# Tuning a minibinder against a sponge CARD protein

The starting design is a 70-residue minibinder that lays two helices and their connecting loop against a CARD domain-containing protein from the sponge Amphimedon queenslandica. All structures here, and all changes in binding, come from computation and not from experiment.

Target sequence: SATTAVQTGAQTGAQTGAQASPSVSTVGSSLVPATPTERRRVEVIPEVAYRVMSEYTSGIRRCGIDLHFLAEKLLEKKIINVRQKKKATDEHSGRTTDQRMDQLLDIIRGSIKKEGKVFEYILEILKDEDTILANKLYDDMINKYEQFK

Starting binder sequence: NVLYYEIQIARLEAAIQPLFRMLNPVRGDPSEGAKEARAMLKGQIDELFLQLLEAERMLREEKAREAAAQ

Predicted starting complex, target first:
């Protein structure tokens, strides 16, 4: 009955508000920060991640990730700037694709030394690529990181 | 033999690269045509990756045979 509902007398017309508000306010509470950034359980150790990146430069070149795509993703996270992206993607510079990829990988390793979480972003890029070889590389790099840690 | 597999690996690597270049313009495009193109390209890429991994396995076995024969 309505009495078991909290609308006895004073709230005769208010029931509609309760039904609509609770669910909407849950959605509107995106004030809660994204879980991954608010609390990190384990910090990436920069020296270890640097070693892993150094060991897997050949693998990253081989996994088929496109140089232009990689540069774009690095720009999105401000790991490189627009000038660095243009230099890395300049096919007329006289440098080979491998040389330009190595330049990007050097920048990535330098960024990892300053901030280990860049390593997690590189792993996310591999996971998002979602090809057989990129997924294998993702697993291998995580395993190597844990071995070195 | 070793040279045969080395040539096959190089050919496969060269064939995979342009497929990724074709994939990039259609990343993030929500149209049904783009979804179909991405699926086809990734399938082709993965088929070549499987051949590449097999060729690399055969190369390792052949090199091991040569080393054992020394």
């Amino acid at each position: 009955s309505a009495t078991t509902a909290v609308q006895t007398g004073a709230q005769t017309g208010a029931q509609t508000g309760a039904q609509a508000s609770p669910s909407v306010s849950t959605v509107g509470s995106s004030l809660v920060p994204a879980t991954p950034t608010e609390r990190r359980r384990v910090e990436v150790i920069p020296e270890v991640a640097y070693r892993v990146m150094s060991e897997y430069t050949s693998g990253i070149r081989r996994c088929g990730i496109d140089l232009h795509f990689l540069a774009e993703k690095l720009l999105e996270k401000k790991i490189i700037n627009v000038r660095q992206k243009k230099k890395a993607t300049d096919e007329h510079s006289g440098r080979t694709t491998d040389q330009r990829m190595d330049q990007l990988l050097d920048i990535i390793r330098g960024s990892i030394k300053k901030e280990g979480k860049v390593f997690e972003y590189i792993l996310e890029i591999l996971k998002d690529e979602d090809t057989i070889l990129a997924n294998k590389l993702y697993d291998d790099m995580i395993n190597k990181y844990e071995q070195f840690k | 033999n070793v040279l045969y597999y080395e040539i096959q690996i190089a050919r496969l690597e060269a064939a995979i690269q342009p497929l990724f270049r074709m994939l990039n313009p259609v990343r993030g495009d929500p149209s049904e045509g783009a979804k179909e193109a991405r699926a086809m390209l990734k399938g082709q890429i993965d088929e070549l990756f499987l051949q590449l991994l097999e060729a690399e396995r055969m190369l390792r076995e052949e090199k091991a045979r040569e080393a054992a024969a020394q």

The binder's first helix meets the target loop carrying Gly64 and Asp66, and its connecting loop reaches target Glu129. Its second helix lies across target Thr131, Ile132 and Leu133, and also reaches Arg62. Each round mutates the working design, the best binder so far.

## Round 1: F20L and L53F

Binder Phe20 rests on target Gly64, while Leu53 grazes target Ile132 and Leu133. The predicted binding call for this pair is a loss. The variant has no reliable placement, so neither the smaller residue at 20 nor the bulkier one at 53 can be singled out.

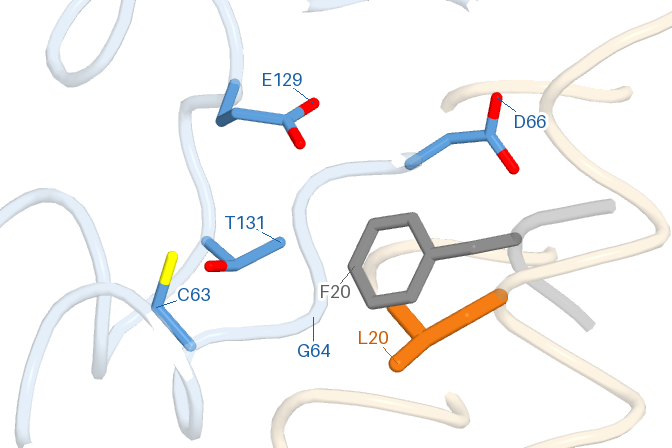
F20L near target Gly64 and Asp66, with the old side chain gray, the new one orange and target residues blue. Each close-up shows one of several predicted models, with close polar atoms joined by dashes; some don't hold up in repeat predictions, and the text doesn't count them.

## Round 2: N24D and L50Y

Binder Asn24 hydrogen-bonds to target Asp66, and Leu50 sits against target Ile132. With these mutations, the modelled interaction is undermined and the pose becomes uncertain. Asp24 may repel target Asp66, or the tyrosine may crowd target Ile132.

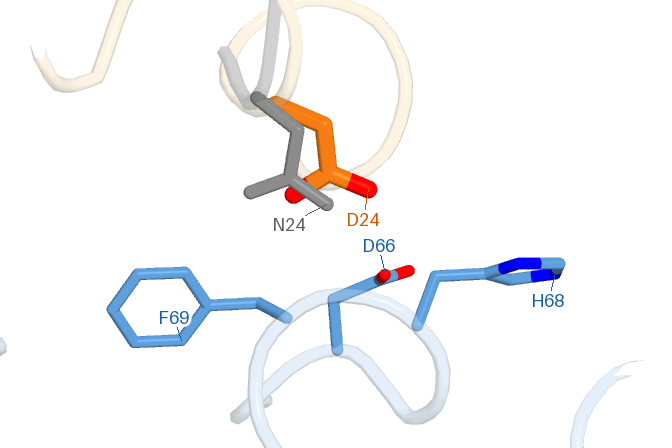
N24D, laid onto the earlier pose, near target Asp66, His68 and Phe69.

## Round 3: F49R

Binder Phe49 lies against target Thr131 and Leu133. The computed outcome of F49R for engagement of the target is a loss. No convincing pose emerges, perhaps because a long, positive side chain suits this spot poorly.

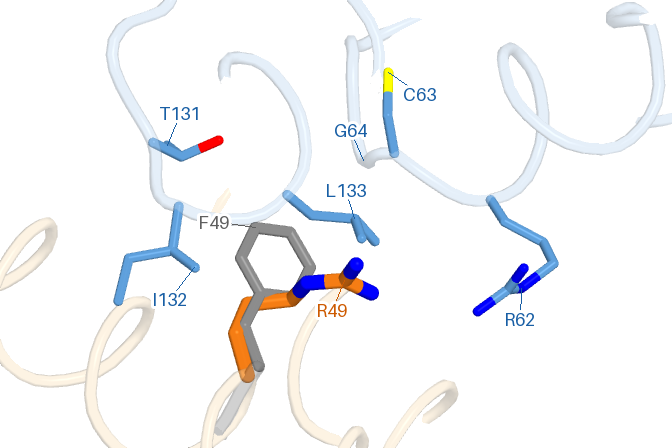
F49R, laid onto the earlier pose, near target Thr131, Ile132 and Leu133.

## Round 4: R27F

Arg27, in the binder's loop, forms a salt bridge with target Glu129. Predicted affinity for the R27F variant goes down, and its position is unresolved. Phenylalanine cannot pair with a carboxylate, which probably explains the loss.

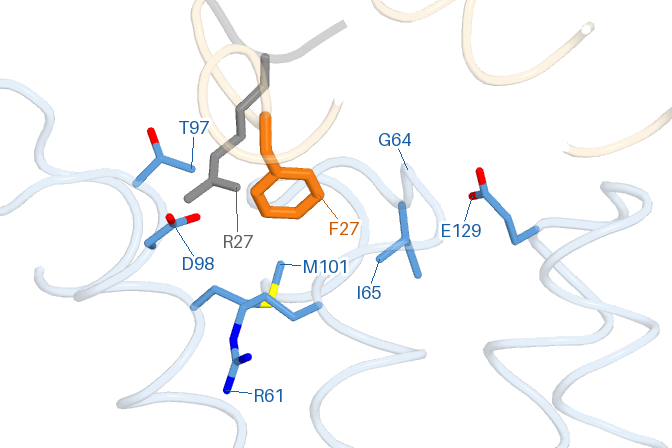
R27F near target Ile65 and Glu129.

## Round 5: N24L and E56H

Binder Asn24 hydrogen-bonds to target Asp66, and Glu56 pairs with target Arg62. The expectation is that these mutations weaken binding. No dependable pose remains. Leucine cannot make the hydrogen bond and histidine lacks the negative charge, but their effects are not separated.

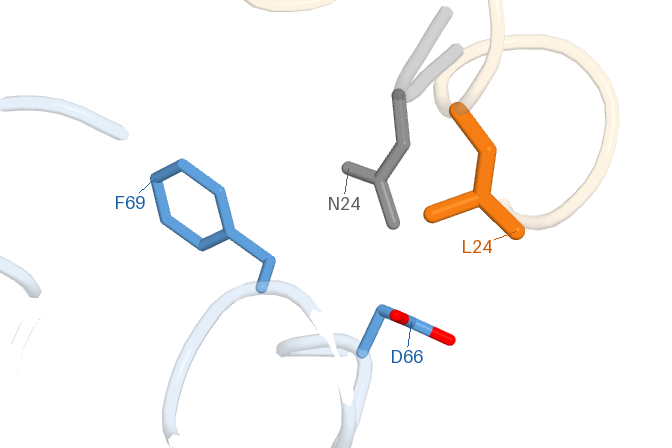
N24L near target Asp66 and Phe69.

## Round 6: Q17R and A34G

Neither Gln17, in the binder's first helix, nor Ala34, in its second, holds a steady contact with the target. The predicted binding call for the pair is a gain, and the variant becomes the working design.

The new residues make no lasting contact either, but the pose shifts and binder Leu53 settles against target Leu133. The contacts do not explain how either mutation brings this about.

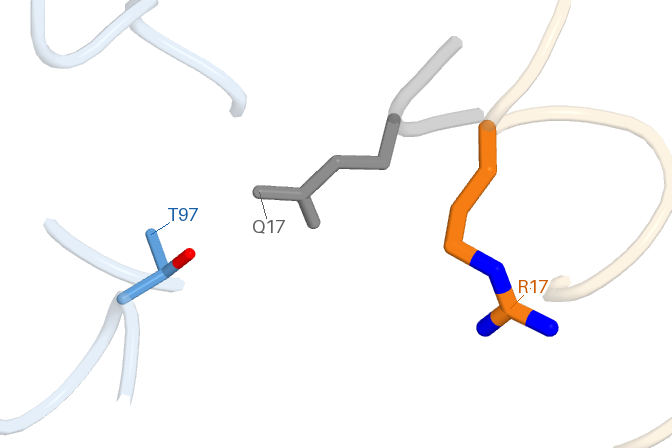
Q17R near target Thr97.

## Round 7: L23M and F49L

Binder Leu23 only brushes target Glu129, while Phe49 leans on target Thr131 and Leu133. With these mutations, the modelled interaction is badly undermined, leaving no trustworthy pose. Both swaps stay hydrophobic, which suggests that greasiness alone is insufficient at one or both positions.

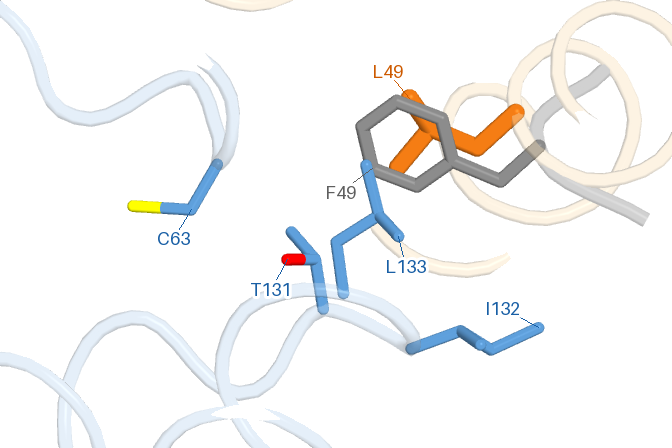
F49L near target Thr131, Ile132 and Leu133.

## Round 8: N24R and R27K

Binder Asn24 bonds to target Asp66, while Arg27 pairs with target Glu129 and now also touches Phe69. The computed outcome for engagement is a large loss, with no settled placement. Both new residues are positive and would face acids, so shape and reach probably matter as well as charge.

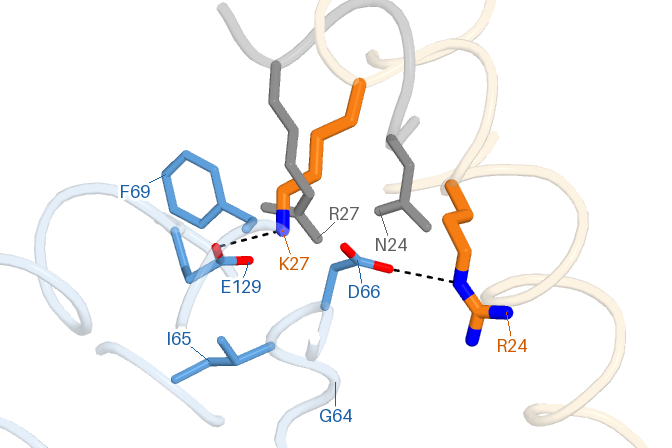
N24R and R27K near target Asp66, Phe69 and Glu129.

## Round 9: D46E and L53F

Binder Asp46 contacts target Thr131 and Ile132 and hydrogen-bonds to the latter's backbone. Binder Leu53 rests on target Leu133. Predicted affinity for this variant goes down, and the docking is uncertain. Glutamate may overreach the backbone bond, or phenylalanine, present in an earlier loss too, may be too bulky.

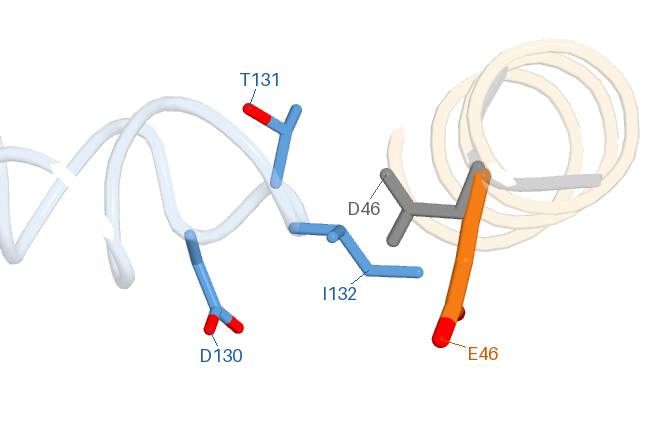
D46E, laid onto the earlier pose, near target Asp130, Thr131 and Ile132.

## Round 10: F20H and D46N

Binder Phe20 lies on target Gly64, and Asp46 touches target Thr131 and bonds to the Ile132 backbone. The expectation is that these mutations greatly strengthen binding, and both enter the working design.

His20 keeps the Gly64 contact and adds hydrogen bonds to the backbone of target Cys63 and Gly64. Asn46 retains the bond to target Ile132. Elsewhere, binder Arg21 pairs with target Asp66 and binder Ile45 meets target Thr131, while binder Lys42 loses a bond to the target's Glu129 backbone.

A polar ring plausibly suits exposed backbone, and removing a negative charge may help near target Glu129 and Asp130. The two mutations share the credit.

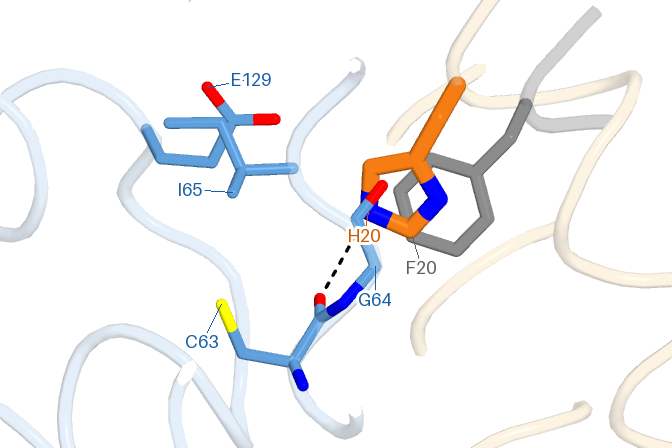
F20H near target Cys63, Gly64, Ile65 and Glu129.

## Round 11: H20K and N24D

Binder His20 bonds to the backbone of target Cys63 and Gly64, and Asn24 bonds to target Asp66. The predicted binding call is a large loss, and no pose stands out. Flexible lysine may be a poor substitute for the ring, and Asp24 again puts acid against acid.

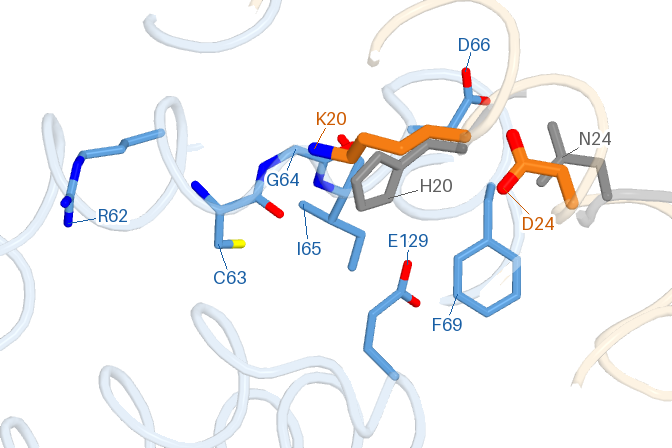
H20K and N24D, laid onto the earlier pose, near target Cys63, Gly64 and Asp66.

## Round 12: H20N and R27L

Binder His20 holds the target backbone at Cys63 and Gly64, while Arg27 engages target Phe69 and Glu129. With these mutations, the modelled interaction is severely undermined and the placement is doubtful. Leucine forfeits the salt bridge, which could be reason enough, so asparagine's own effect is unknown.

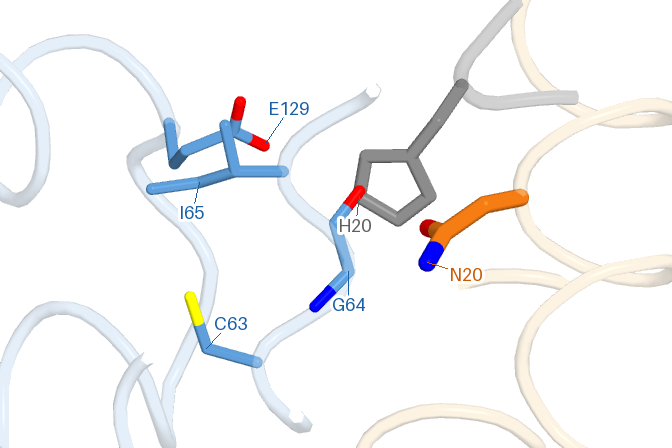
H20N near target Cys63, Gly64 and Glu129.

## Round 13: F49D

Binder Phe49 now covers target Thr131, Ile132 and Leu133. The computed outcome of F49D for engagement is an improvement, and it joins the working design.

Asp49 nestles against target Ile132 and Leu133 and hydrogen-bonds to both backbones. These residues begin a helix, where free amide groups welcome a carboxylate. Arginine and leucine cannot offer one, which may be why they fared differently.

Binder Glu13 and Arg17 also gain salt bridges to target Arg62 and Asp98, respectively, though binder His20 loses its bond to target Gly64.

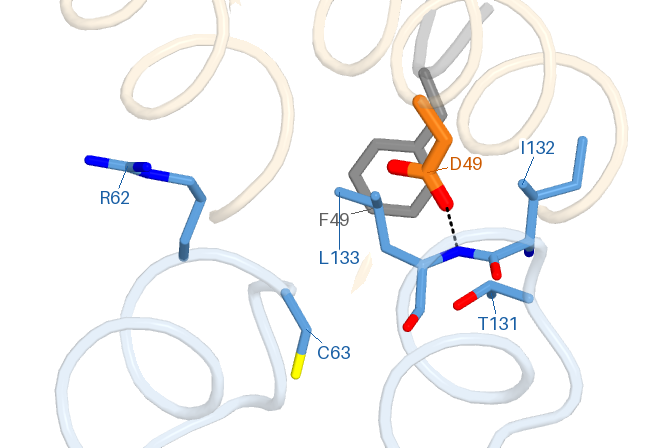
F49D near target Thr131, Ile132 and Leu133.

## Round 14: R17Q and D49S

Binder Arg17 touches target Thr97 and pairs with Asp98, while binder Asp49 bonds to the target's Ile132 and Leu133 backbone. Predicted affinity for this variant goes down sharply.

Gln17 has no steady partner, and Ser49 merely touches target Leu133. Binder Glu13, His20 and Arg21 also lose some packing, while Asn24 gains some. Giving up a salt bridge and the backbone bonds together is the likely cause.

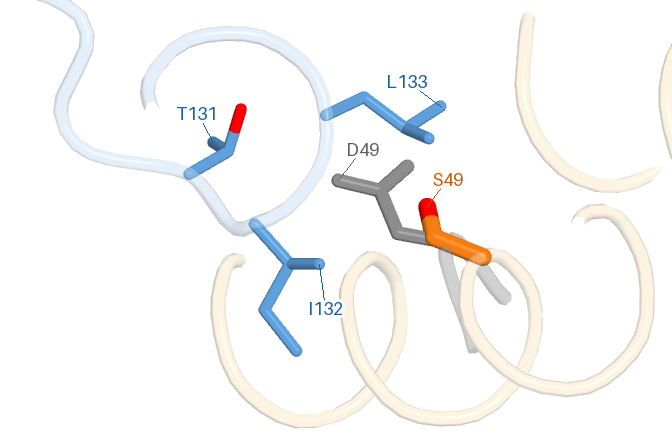
D49S near target Thr131, Ile132 and Leu133.

## Round 15: E56S

Binder Glu56 lies against target Arg62 in a salt bridge. The expectation is that E56S leaves binding about unchanged, so the working design stands. Serine scarcely reaches the arginine, but binder Glu13 also pairs with that residue and may make the second bridge dispensable.

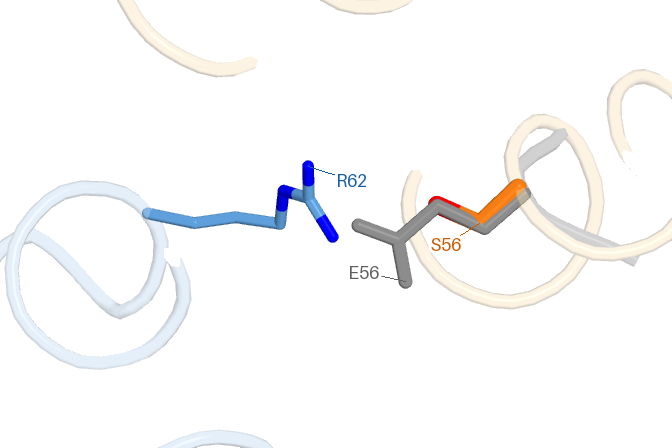
E56S near target Arg62.

## Round 16: E56Y

The same binder glutamate, paired with target Arg62, now becomes tyrosine. The predicted binding call for E56Y is essentially no change, and Glu56 stays. The ring rests against the arginine without a salt bridge, and binder Leu52 loses its contact there. This position appears tolerant of both size and charge.

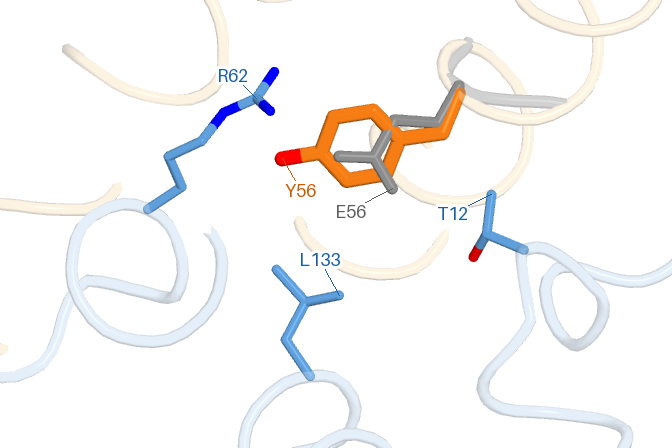
E56Y near target Arg62 and Leu133, with the old binder laid onto the new pose.

## What this target wants

The best design carries Q17R, F20H, A34G, D46N and F49D. It is predicted to bind far better than the start, with a confidently modelled interface.

Final binder sequence: NVLYYEIQIARLEAAIRPLHRMLNPVRGDPSEGGKEARAMLKGQINELDLQLLEAERMLREEKAREAAAQ

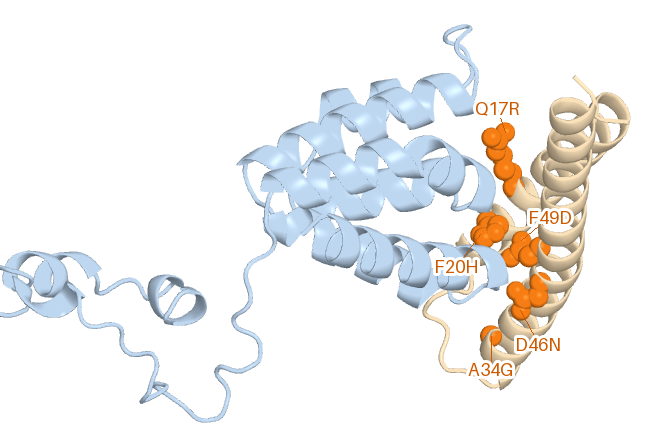
The final complex, with the target pale blue, the binder pale orange and the side chains that differ from the start as orange spheres.

The predictions favor compact polar side chains that hydrogen-bond to the target's exposed backbone. Binder Asp49 and Asn46 do this where the target's Ile132 helix begins, and binder His20 does it at target Cys63. Of these, only Asp49 shows its benefit as a single mutation.

Around them, the models favor complementary charges: binder Arg27 with target Glu129, Arg17 with Asp98, Arg21 with Asp66 and Glu91, Lys42 with Asp130, and Glu13 with Arg62. Binder Asn24 supplies a neutral hydrogen bond to target Asp66. Binder Ile45, Leu50, Leu52 and Leu53 provide aliphatic contact along target Thr131 to Leu133, while binder position 56 has room to vary.

The clearest things to avoid, by these predictions, are arginine at binder position 49 and phenylalanine at 27. Replacing His20 or Asn24, or enlarging the leucines at 50 and 53, also looks unfavorable, although those changes were only tried in pairs.